A phenylalanine on one of the target's helices marked the site, with side chains from two loops and the framework of a 126-residue nanobody gathered around it. The target was a DUF982 domain-containing protein from Rhizobium.

Target sequence: MTIFEKPIQPRDFRCLSLAVMSWYRHFGIKVGEHDSQILCSAAIQLFNDGTTDVEALTAGLLEMFPAPDLLKINAPTSQSIH

Starting nanobody: EVQLLESGGGEVQPGGSLRLSCAASGFTSRPLLMSWYRQAPGKQREWVSTILSSGETGYAESVKGRFTISRDNAKNTLYLQMSSLRAEDTAVYYCAAQALVLDPDDPDDPEFPDYWGQGTLVTVKP

Structure prediction before any mutation:
Amino acid sequence: MTIFEKPIQPRDFRCLSLAVMSWYRHFGIKVGEHDSQILCSAAIQLFNDGTTDVEALTAGLLEMFPAPDLLKINAPTSQSIH
Amino acid sequence: EVQLLESGGGEVQPGGSLRLSCAASGFTSRPLLMSWYRQAPGKQREWVSTILSSGETGYAESVKGRFTISRDNAKNTLYLQMSSLRAEDTAVYYCAAQALVLDPDDPDDPEFPDYWGQGTLVTVKP
């Protein structure tokens, strides 16, 4: 679970939501719960690093996940032997 | 036709507890975020808490440590557990959701819907 490291305002939640939405729109794919969890966590990381604009957040998400298949690799349900 | 219906409001003594519920229906997929807002008489509406689909939560400083937001995905229901209530918590509490709906005929539509419930009154009495 990603924790916000800065004071956050209601409009910031809307910007995060719109960025995730724009990522889905870019690829034209169906919204999924697991994908949304990963994208939200990534958007929060970008926000914590200083990215607060919807366009910049969207660009950051596209850079981190330039293809939909990459979300499956980062799924939190994978087991670790170590 | 998205609907958000709040319940659980009422009168409570200072230091008391209440749990608010918000039943969500009509969404084609689970909203990316759901929130609680409140509005006291004569004041502007203020943000209380938000929960993202990722499970992360945020709280206004005035309620941090006293209120807990949660949701039940199976029932599409948002909750706000309020404890250590104070007179300044008296307000109408609103459920809100940000829909993640894409219009395939207009994918660049600038009007993303915001949905609001009708509110439930919480009164903290002396």

All structures were computed, and each mutation's effect was inferred from the predicted interface rather than measured. Numbering runs sequentially along each chain and follows no antibody scheme.

That phenylalanine, target Phe13, lay against binder Leu33 in CDR1, Trp47 in the framework, and Thr50 and Leu52 in CDR2. The binder's CDR3 covered a second patch around target Met21, while salt bridges joined binder Arg30 to target Glu33 and binder Asp114 to target Arg14. This design served as the first lead.

## Mutant 1

The variant with S53A, Q98H, L102W and D108E looked, in prediction, like neither a better nor a worse binder than the current lead, which was retained. In a shifted pose, binder Trp102 added target Tyr24, Gly28 and Ile29 to the leucine's contacts and made a backbone hydrogen bond with target Val31. Binder His98, however, lacked the glutamine's hydrogen bond to target Arg14, so gains and losses may have cancelled.

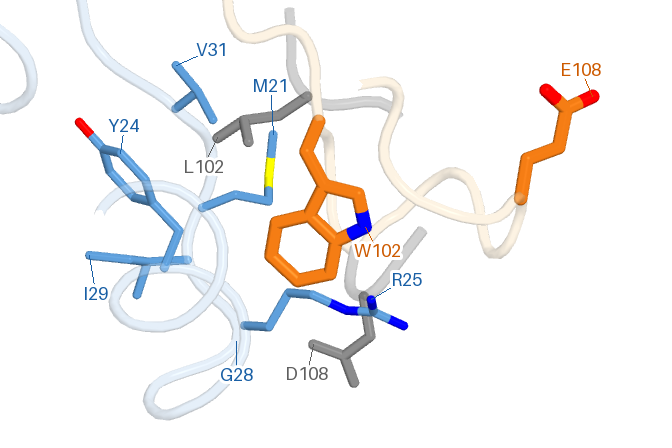
L102W and D108E near target Met21, Tyr24 and Arg25, with the old binder laid onto the new pose, old side chains in gray, new ones in orange and target residues in blue. In every panel, a dashed line is a polar contact in that particular model; a bond that most other predictions lack is treated as absent in the text.

## Mutant 2

The S53I form was predicted to grip the target far more tightly and became the current lead. Serine had only grazed target Ser36, Gln37 and Cys40, whereas isoleucine settled against Glu33, Ser36 and Gln37. Even polar helical residues offer carbon surfaces, and the branched hydrocarbon probably filled a space between them.

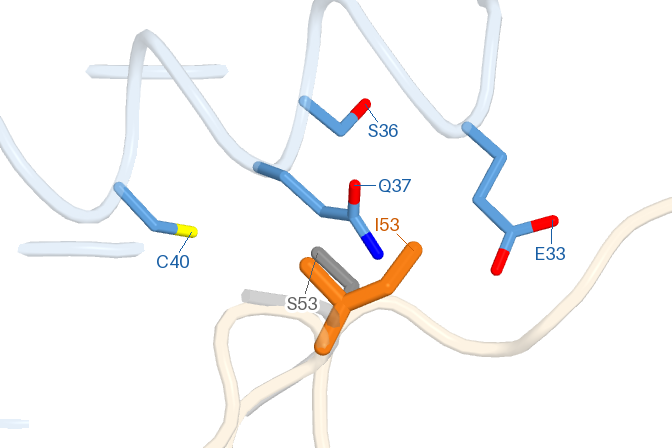
S53I beside target Glu33, Ser36, Gln37 and Cys40.

## Mutant 3

With L33W, predicted binding went down, and the mutation was dropped. Leucine had by now only skimmed target Phe13 and Ser17; tryptophan pressed on both and hydrogen-bonded to the serine. The pose shifted, however, and the binder's CDR2 lost contacts with target Thr2 and Phe4, suggesting that the large ring was accommodated at its neighbours' expense.

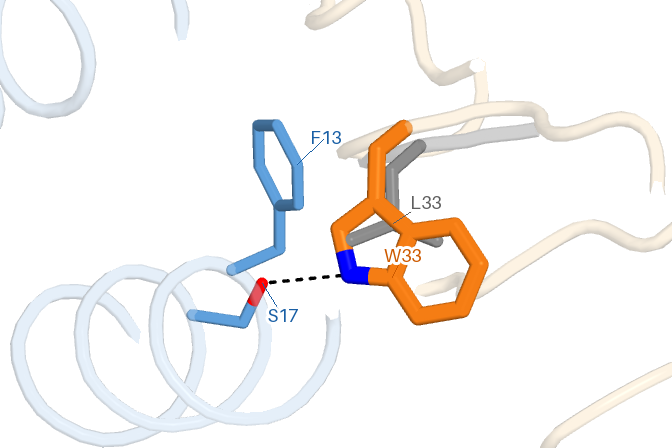
L33W beside target Phe13 and Ser17.

## Mutant 4

The binder bearing R30W, E56R, G58I and D106G was expected to stick far worse than the current lead. It could not be placed reliably, leaving its new contacts unknown. Removing the salt bridge from binder Arg30 to target Glu33 was a plausible cause, as was reversing the charge of binder Glu56, but neither was isolated.

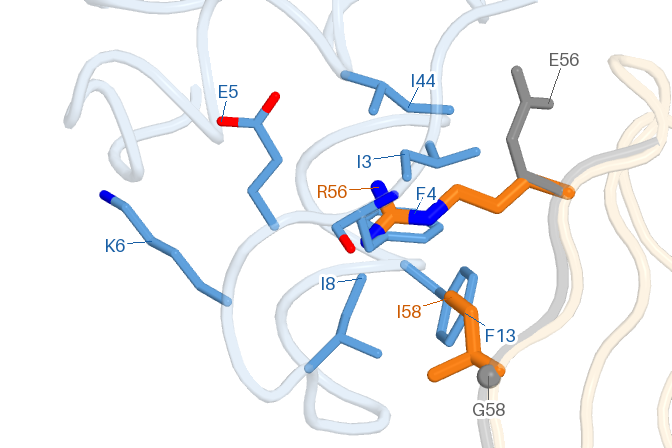
E56R and G58I, laid onto the earlier design's pose, near target Phe4, Ile8, Phe13 and Ile44.

## Mutant 5

Once I53Y was made, binding was predicted to be poorer, so isoleucine stayed. Tyrosine kept the contact with target Glu33 but gave up Ser36 and Gln37. Its long, flat ring apparently matched this stretch of helix less well than a compact, branched side chain.

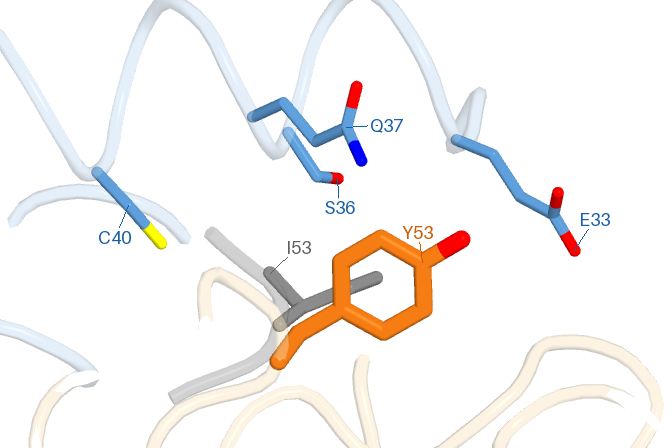
I53Y beside target Glu33, Ser36 and Gln37.

## Mutant 6

The E56I and P110D variant was modelled as a worse binder than the current lead. Binder Ile56 touched target Thr2, Phe4 and Ile44 as the glutamate had, while binder Asp110 gained a salt bridge to target Arg25 where proline had made no lasting contact. These contacts did not explain the decline.

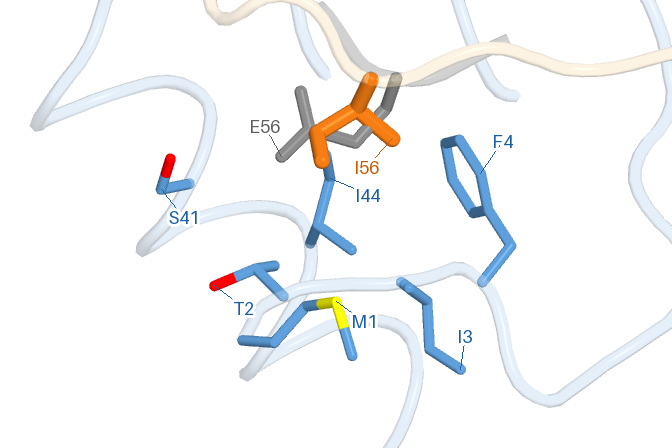
E56I near target Thr2, Phe4 and Ile44.

## Mutant 7

The L32K form was predicted to hold the target far less tightly and was discarded. Leucine had rested on target Ser17 and Cys40, spanning two helical segments. No dependable pose emerged with lysine, possibly because burying its charge there would strip away water without supplying a counter-charge.

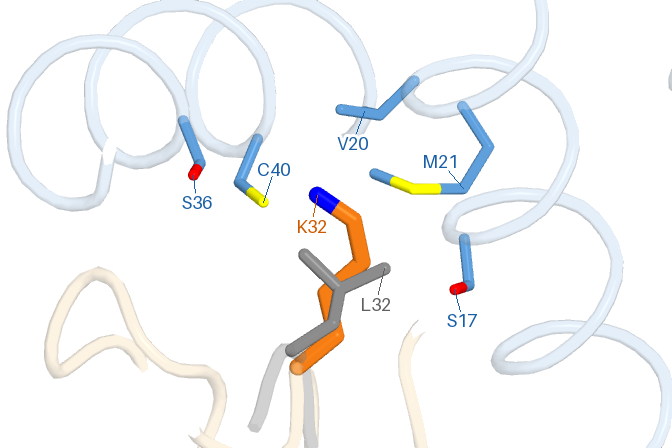
L32K near target Ser17, Val20 and Cys40.

## Mutant 8

With S29F, I53L, G58Y and F112D, computed binding fell steeply, and the lead stood. Both new aromatic rings found contacts, and binder Asp112 formed a salt bridge with target Arg14. Yet binder Phe112 no longer covered target Ser17 and Met21, and binder Leu53 missed target Glu33. The lost packing may have outweighed the additions.

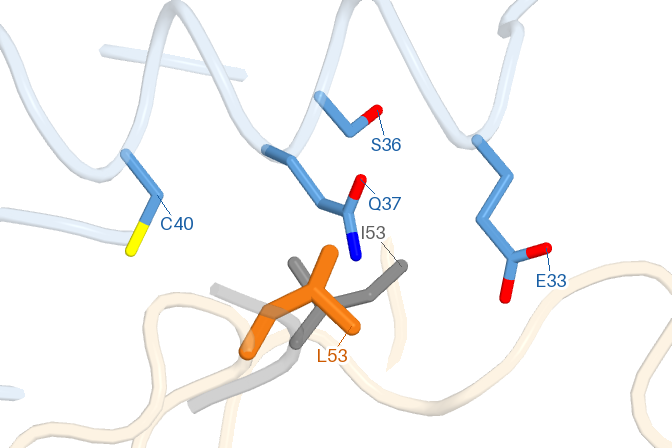
I53L beside target Glu33, Ser36 and Gln37.

## Mutant 9

The binder bearing I53R was predicted to adhere far worse than the current lead and had no reliable pose. Although target Glu33 offered an opposite charge nearby, the long, flexible arginine presumably could not reproduce isoleucine's fit against that helix.

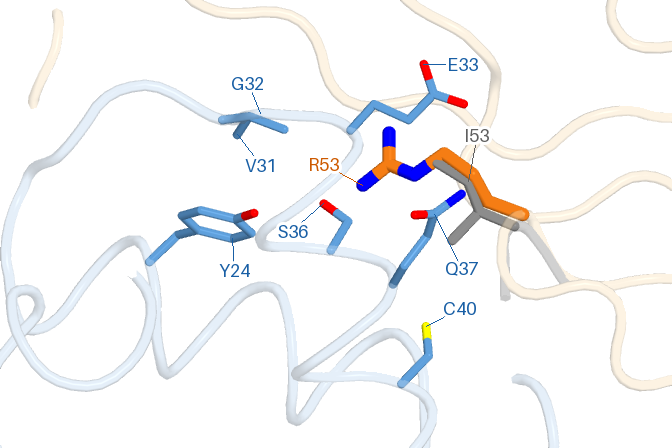
I53R, laid onto the earlier design's pose, near target Glu33, Ser36 and Gln37.

## Mutant 10

When L100Y was made, binding was expected to be comparable, and leucine was retained. Tyrosine exchanged a contact with target Val31 for one with Met21, while binder Leu32 left target Cys40 for Val20 and Met21. The packing seemed to have been redistributed without net benefit.

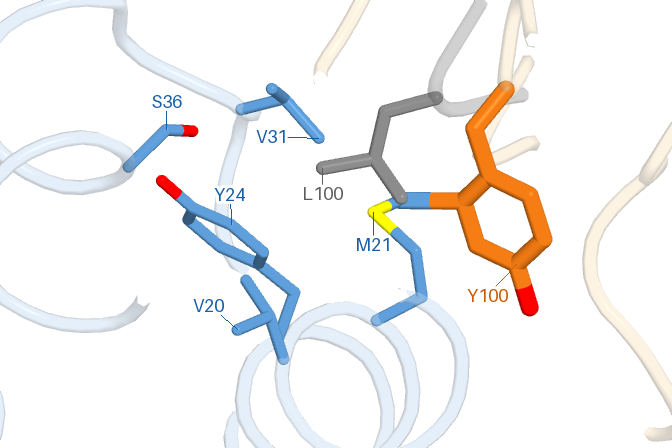
L100Y near target Met21, Tyr24 and Val31.

## Mutant 11

The L100F and P110S variant looked like a better binder in prediction and became the current lead. Where leucine had reached only target Val31, phenylalanine also covered Met21 and Tyr24, both natural partners for an aromatic ring. Binder position 110 made no stable contact before or after, though its contribution could not be separated from the ring's.

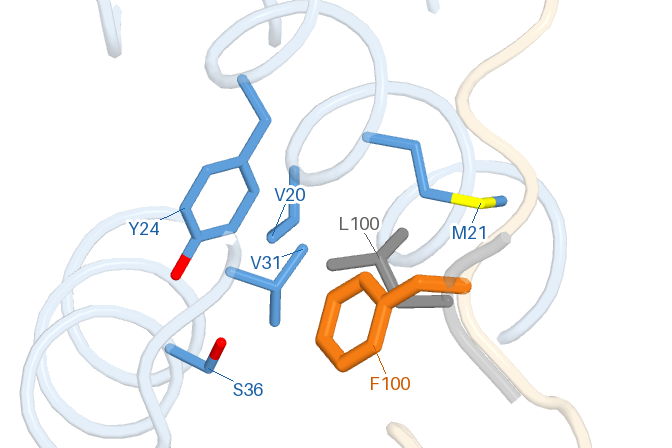
L100F near target Met21, Tyr24 and Val31.

## Mutant 12

The L33F form was computed to grip far less tightly, leaving the lead unchanged. Phenylalanine lay on target Phe13 just as leucine had, and binder Leu52 and Ile53 even gained contact with target Cys40. Nothing in these contacts accounted for so large a loss.

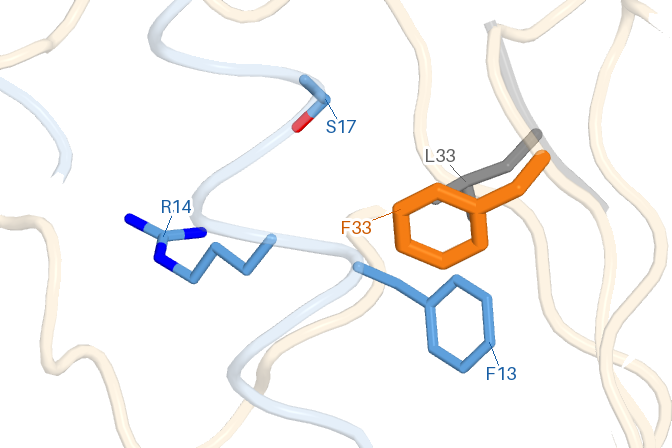
L33F beside target Phe13, Arg14 and Ser17.

## Mutant 13

With L33F, G58M, L102Y and F112V together, predicted binding went up, and all four passed into the current lead. The pose shifted, and binder Phe33 reached beyond target Phe13 to the hydrophobic Leu16, Cys40 and Ile44. Binder Met58 also met target Ile44, and binder Tyr102 added target Arg25. Binder Val112 lay along target Arg14, Ser17, Leu18 and Met21, where phenylalanine had touched Phe13 and Arg14.

Since L33F alone had been strongly unfavorable, its companions may have allowed a pose in which the ring could fit.

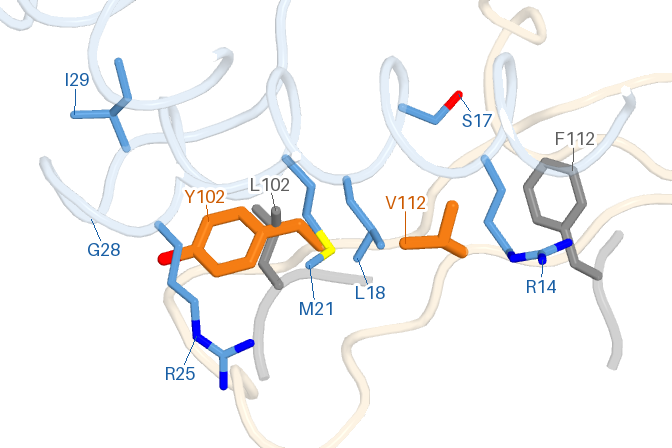
L102Y and F112V near target Arg14, Leu18, Met21 and Arg25.

## Mutant 14

The binder bearing Q98Y and Y102I was expected to stick far worse than the current lead. Binder Tyr98 kept target Phe13 but lost the glutamine's contacts with Arg14 and Ser17, and binder Ile102 lost target Val31. Binder Pro104 also left the target loop from Gly28 to Lys30, suggesting a wider loosening of CDR3.

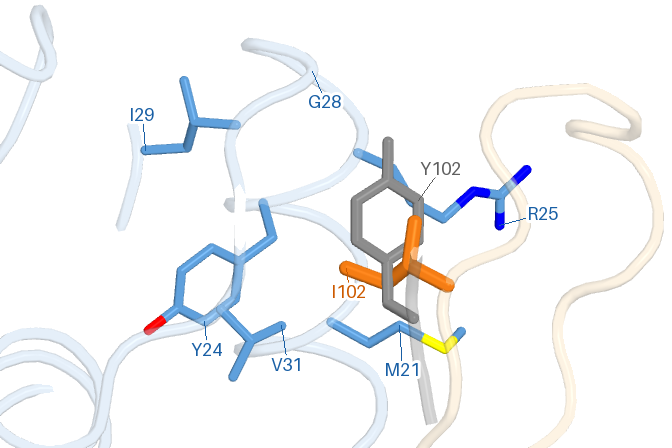
Y102I near target Met21, Tyr24, Arg25 and Val31.

## Mutant 15

After L32F, Y102F, E111D and D114E, binding was predicted to be much poorer, and none was kept. In an altered pose, binder Phe102 abandoned the tyrosine's patch around target Tyr24 for Arg14 and Leu18. Binder Phe33 lost target Leu16, Cys40 and Ile44. This rearrangement was probably costly, but could not be traced to one mutation.

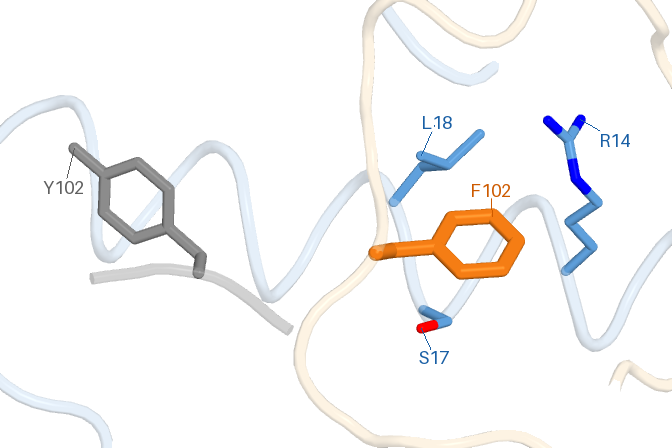
Y102F near target Arg14, Ser17 and Leu18, with the old binder laid onto the new pose.

## Mutant 16

The E56S variant was modelled as a worse binder than the current lead. Glutamate had been hydrogen-bonded to target Ser41, while serine made no persistent contact. Although also polar, it was probably too short to span the gap.

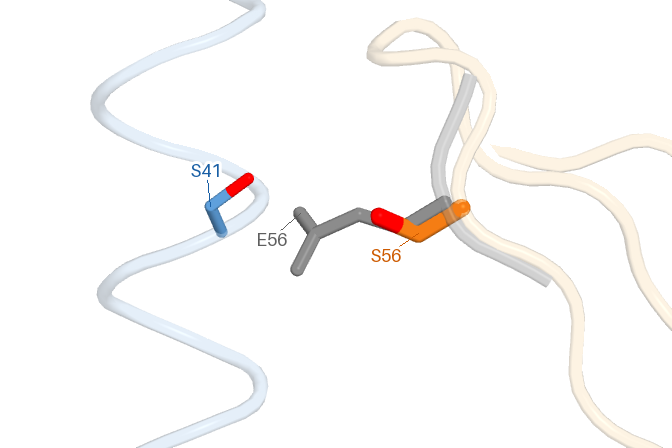
E56S beside target Ser41.

## Mutant 17

The form with E56S and S110D was predicted to grip less tightly and was set aside. The hydrogen bond to target Ser41 vanished again. Binder Asp110 kept the serine's contact with target Met21 and added a salt bridge to Arg25, but this brought no evident rescue, perhaps because water competes well for surface charges.

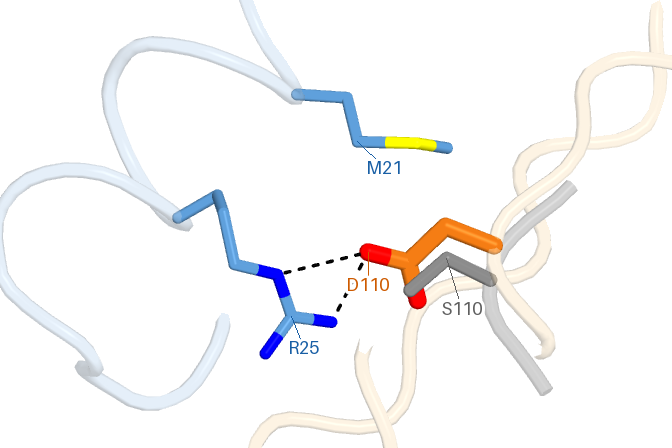
S110D beside target Met21 and Arg25.

## Mutant 18

With Q98D and P104F, computed binding dropped sharply, and the lead stood. Binder Phe104 touched the same target loop residues as proline, whereas binder Asp98 kept target Phe13 but lost Arg14 and Ser17. The shorter, charged side chain may have fitted poorly, though removing proline could also have made CDR3 less rigid.

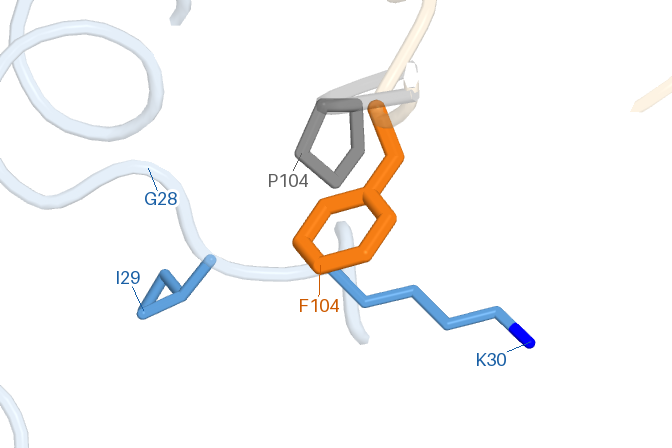
P104F beside target Gly28, Ile29 and Lys30.

## Mutant 19

The binder bearing I53L, E56S, Q98L and V112L was predicted to adhere far worse than the current lead. Binder Leu53 lost target Ser36 and Cys40, binder Leu98 lost target Phe13 and Ser17, and the hydrogen bonds to target Ser41 disappeared. Binder Leu112 preserved the valine's packing and added a backbone hydrogen bond with target Arg14, apparently too little to compensate.

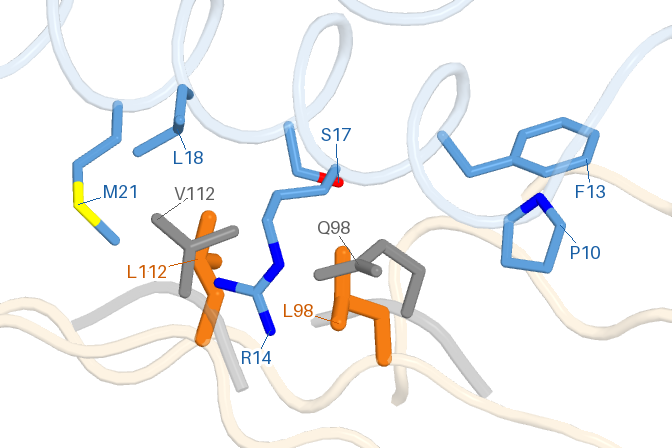
V112L and Q98L near target Phe13, Arg14, Ser17 and Met21.

## What the predictions favored

Mutant 13 was the best design overall, with a confidently modelled interface and far better predicted binding than the start. It carried L33F, S53I, G58M, L100F, L102Y, P110S and F112V.

Final sequence: EVQLLESGGGEVQPGGSLRLSCAASGFTSRPLFMSWYRQAPGKQREWVSTILISGETMYAESVKGRFTISRDNAKNTLYLQMSSLRAEDTAVYYCAAQAFVYDPDDPDDSEVPDYWGQGTLVTVKP

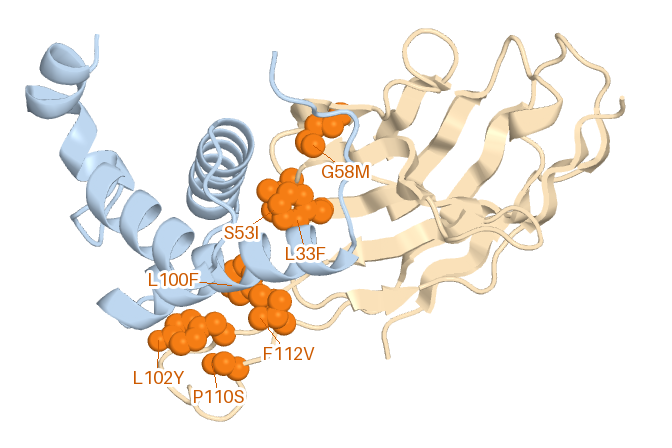
The whole final complex, with the target in pale blue, the binder in pale orange and side chains that differ from the start as orange spheres.

The predictions favored closely fitted hydrophobic side chains on the target's helices. The clearest case was binder Ile53 against target Glu33, Ser36 and Gln37, where serine, tyrosine and arginine were all inferior. Binder Leu32 spanned target Ser17 and Cys40, while binder Phe33 suited the patch beside target Phe13 only in company with Met58, Tyr102 and Val112 in the binder. Aromatic rings at binder positions 100 and 102 covered target Met21, Tyr24 and Val31, although both entered the lead alongside other mutations.

Polar partners completed the interface: binder Glu56 reached target Ser41, binder Arg30 paired with target Glu33, and binder Gln98 lay across target Phe13, Arg14 and Ser17. Of these three, only position 56 was tested alone. The predictions argued against a positive charge at binder position 32 or 53, shortening Glu56, enlarging position 33 in isolation, and relying on a new salt bridge to make up for contacts lost elsewhere.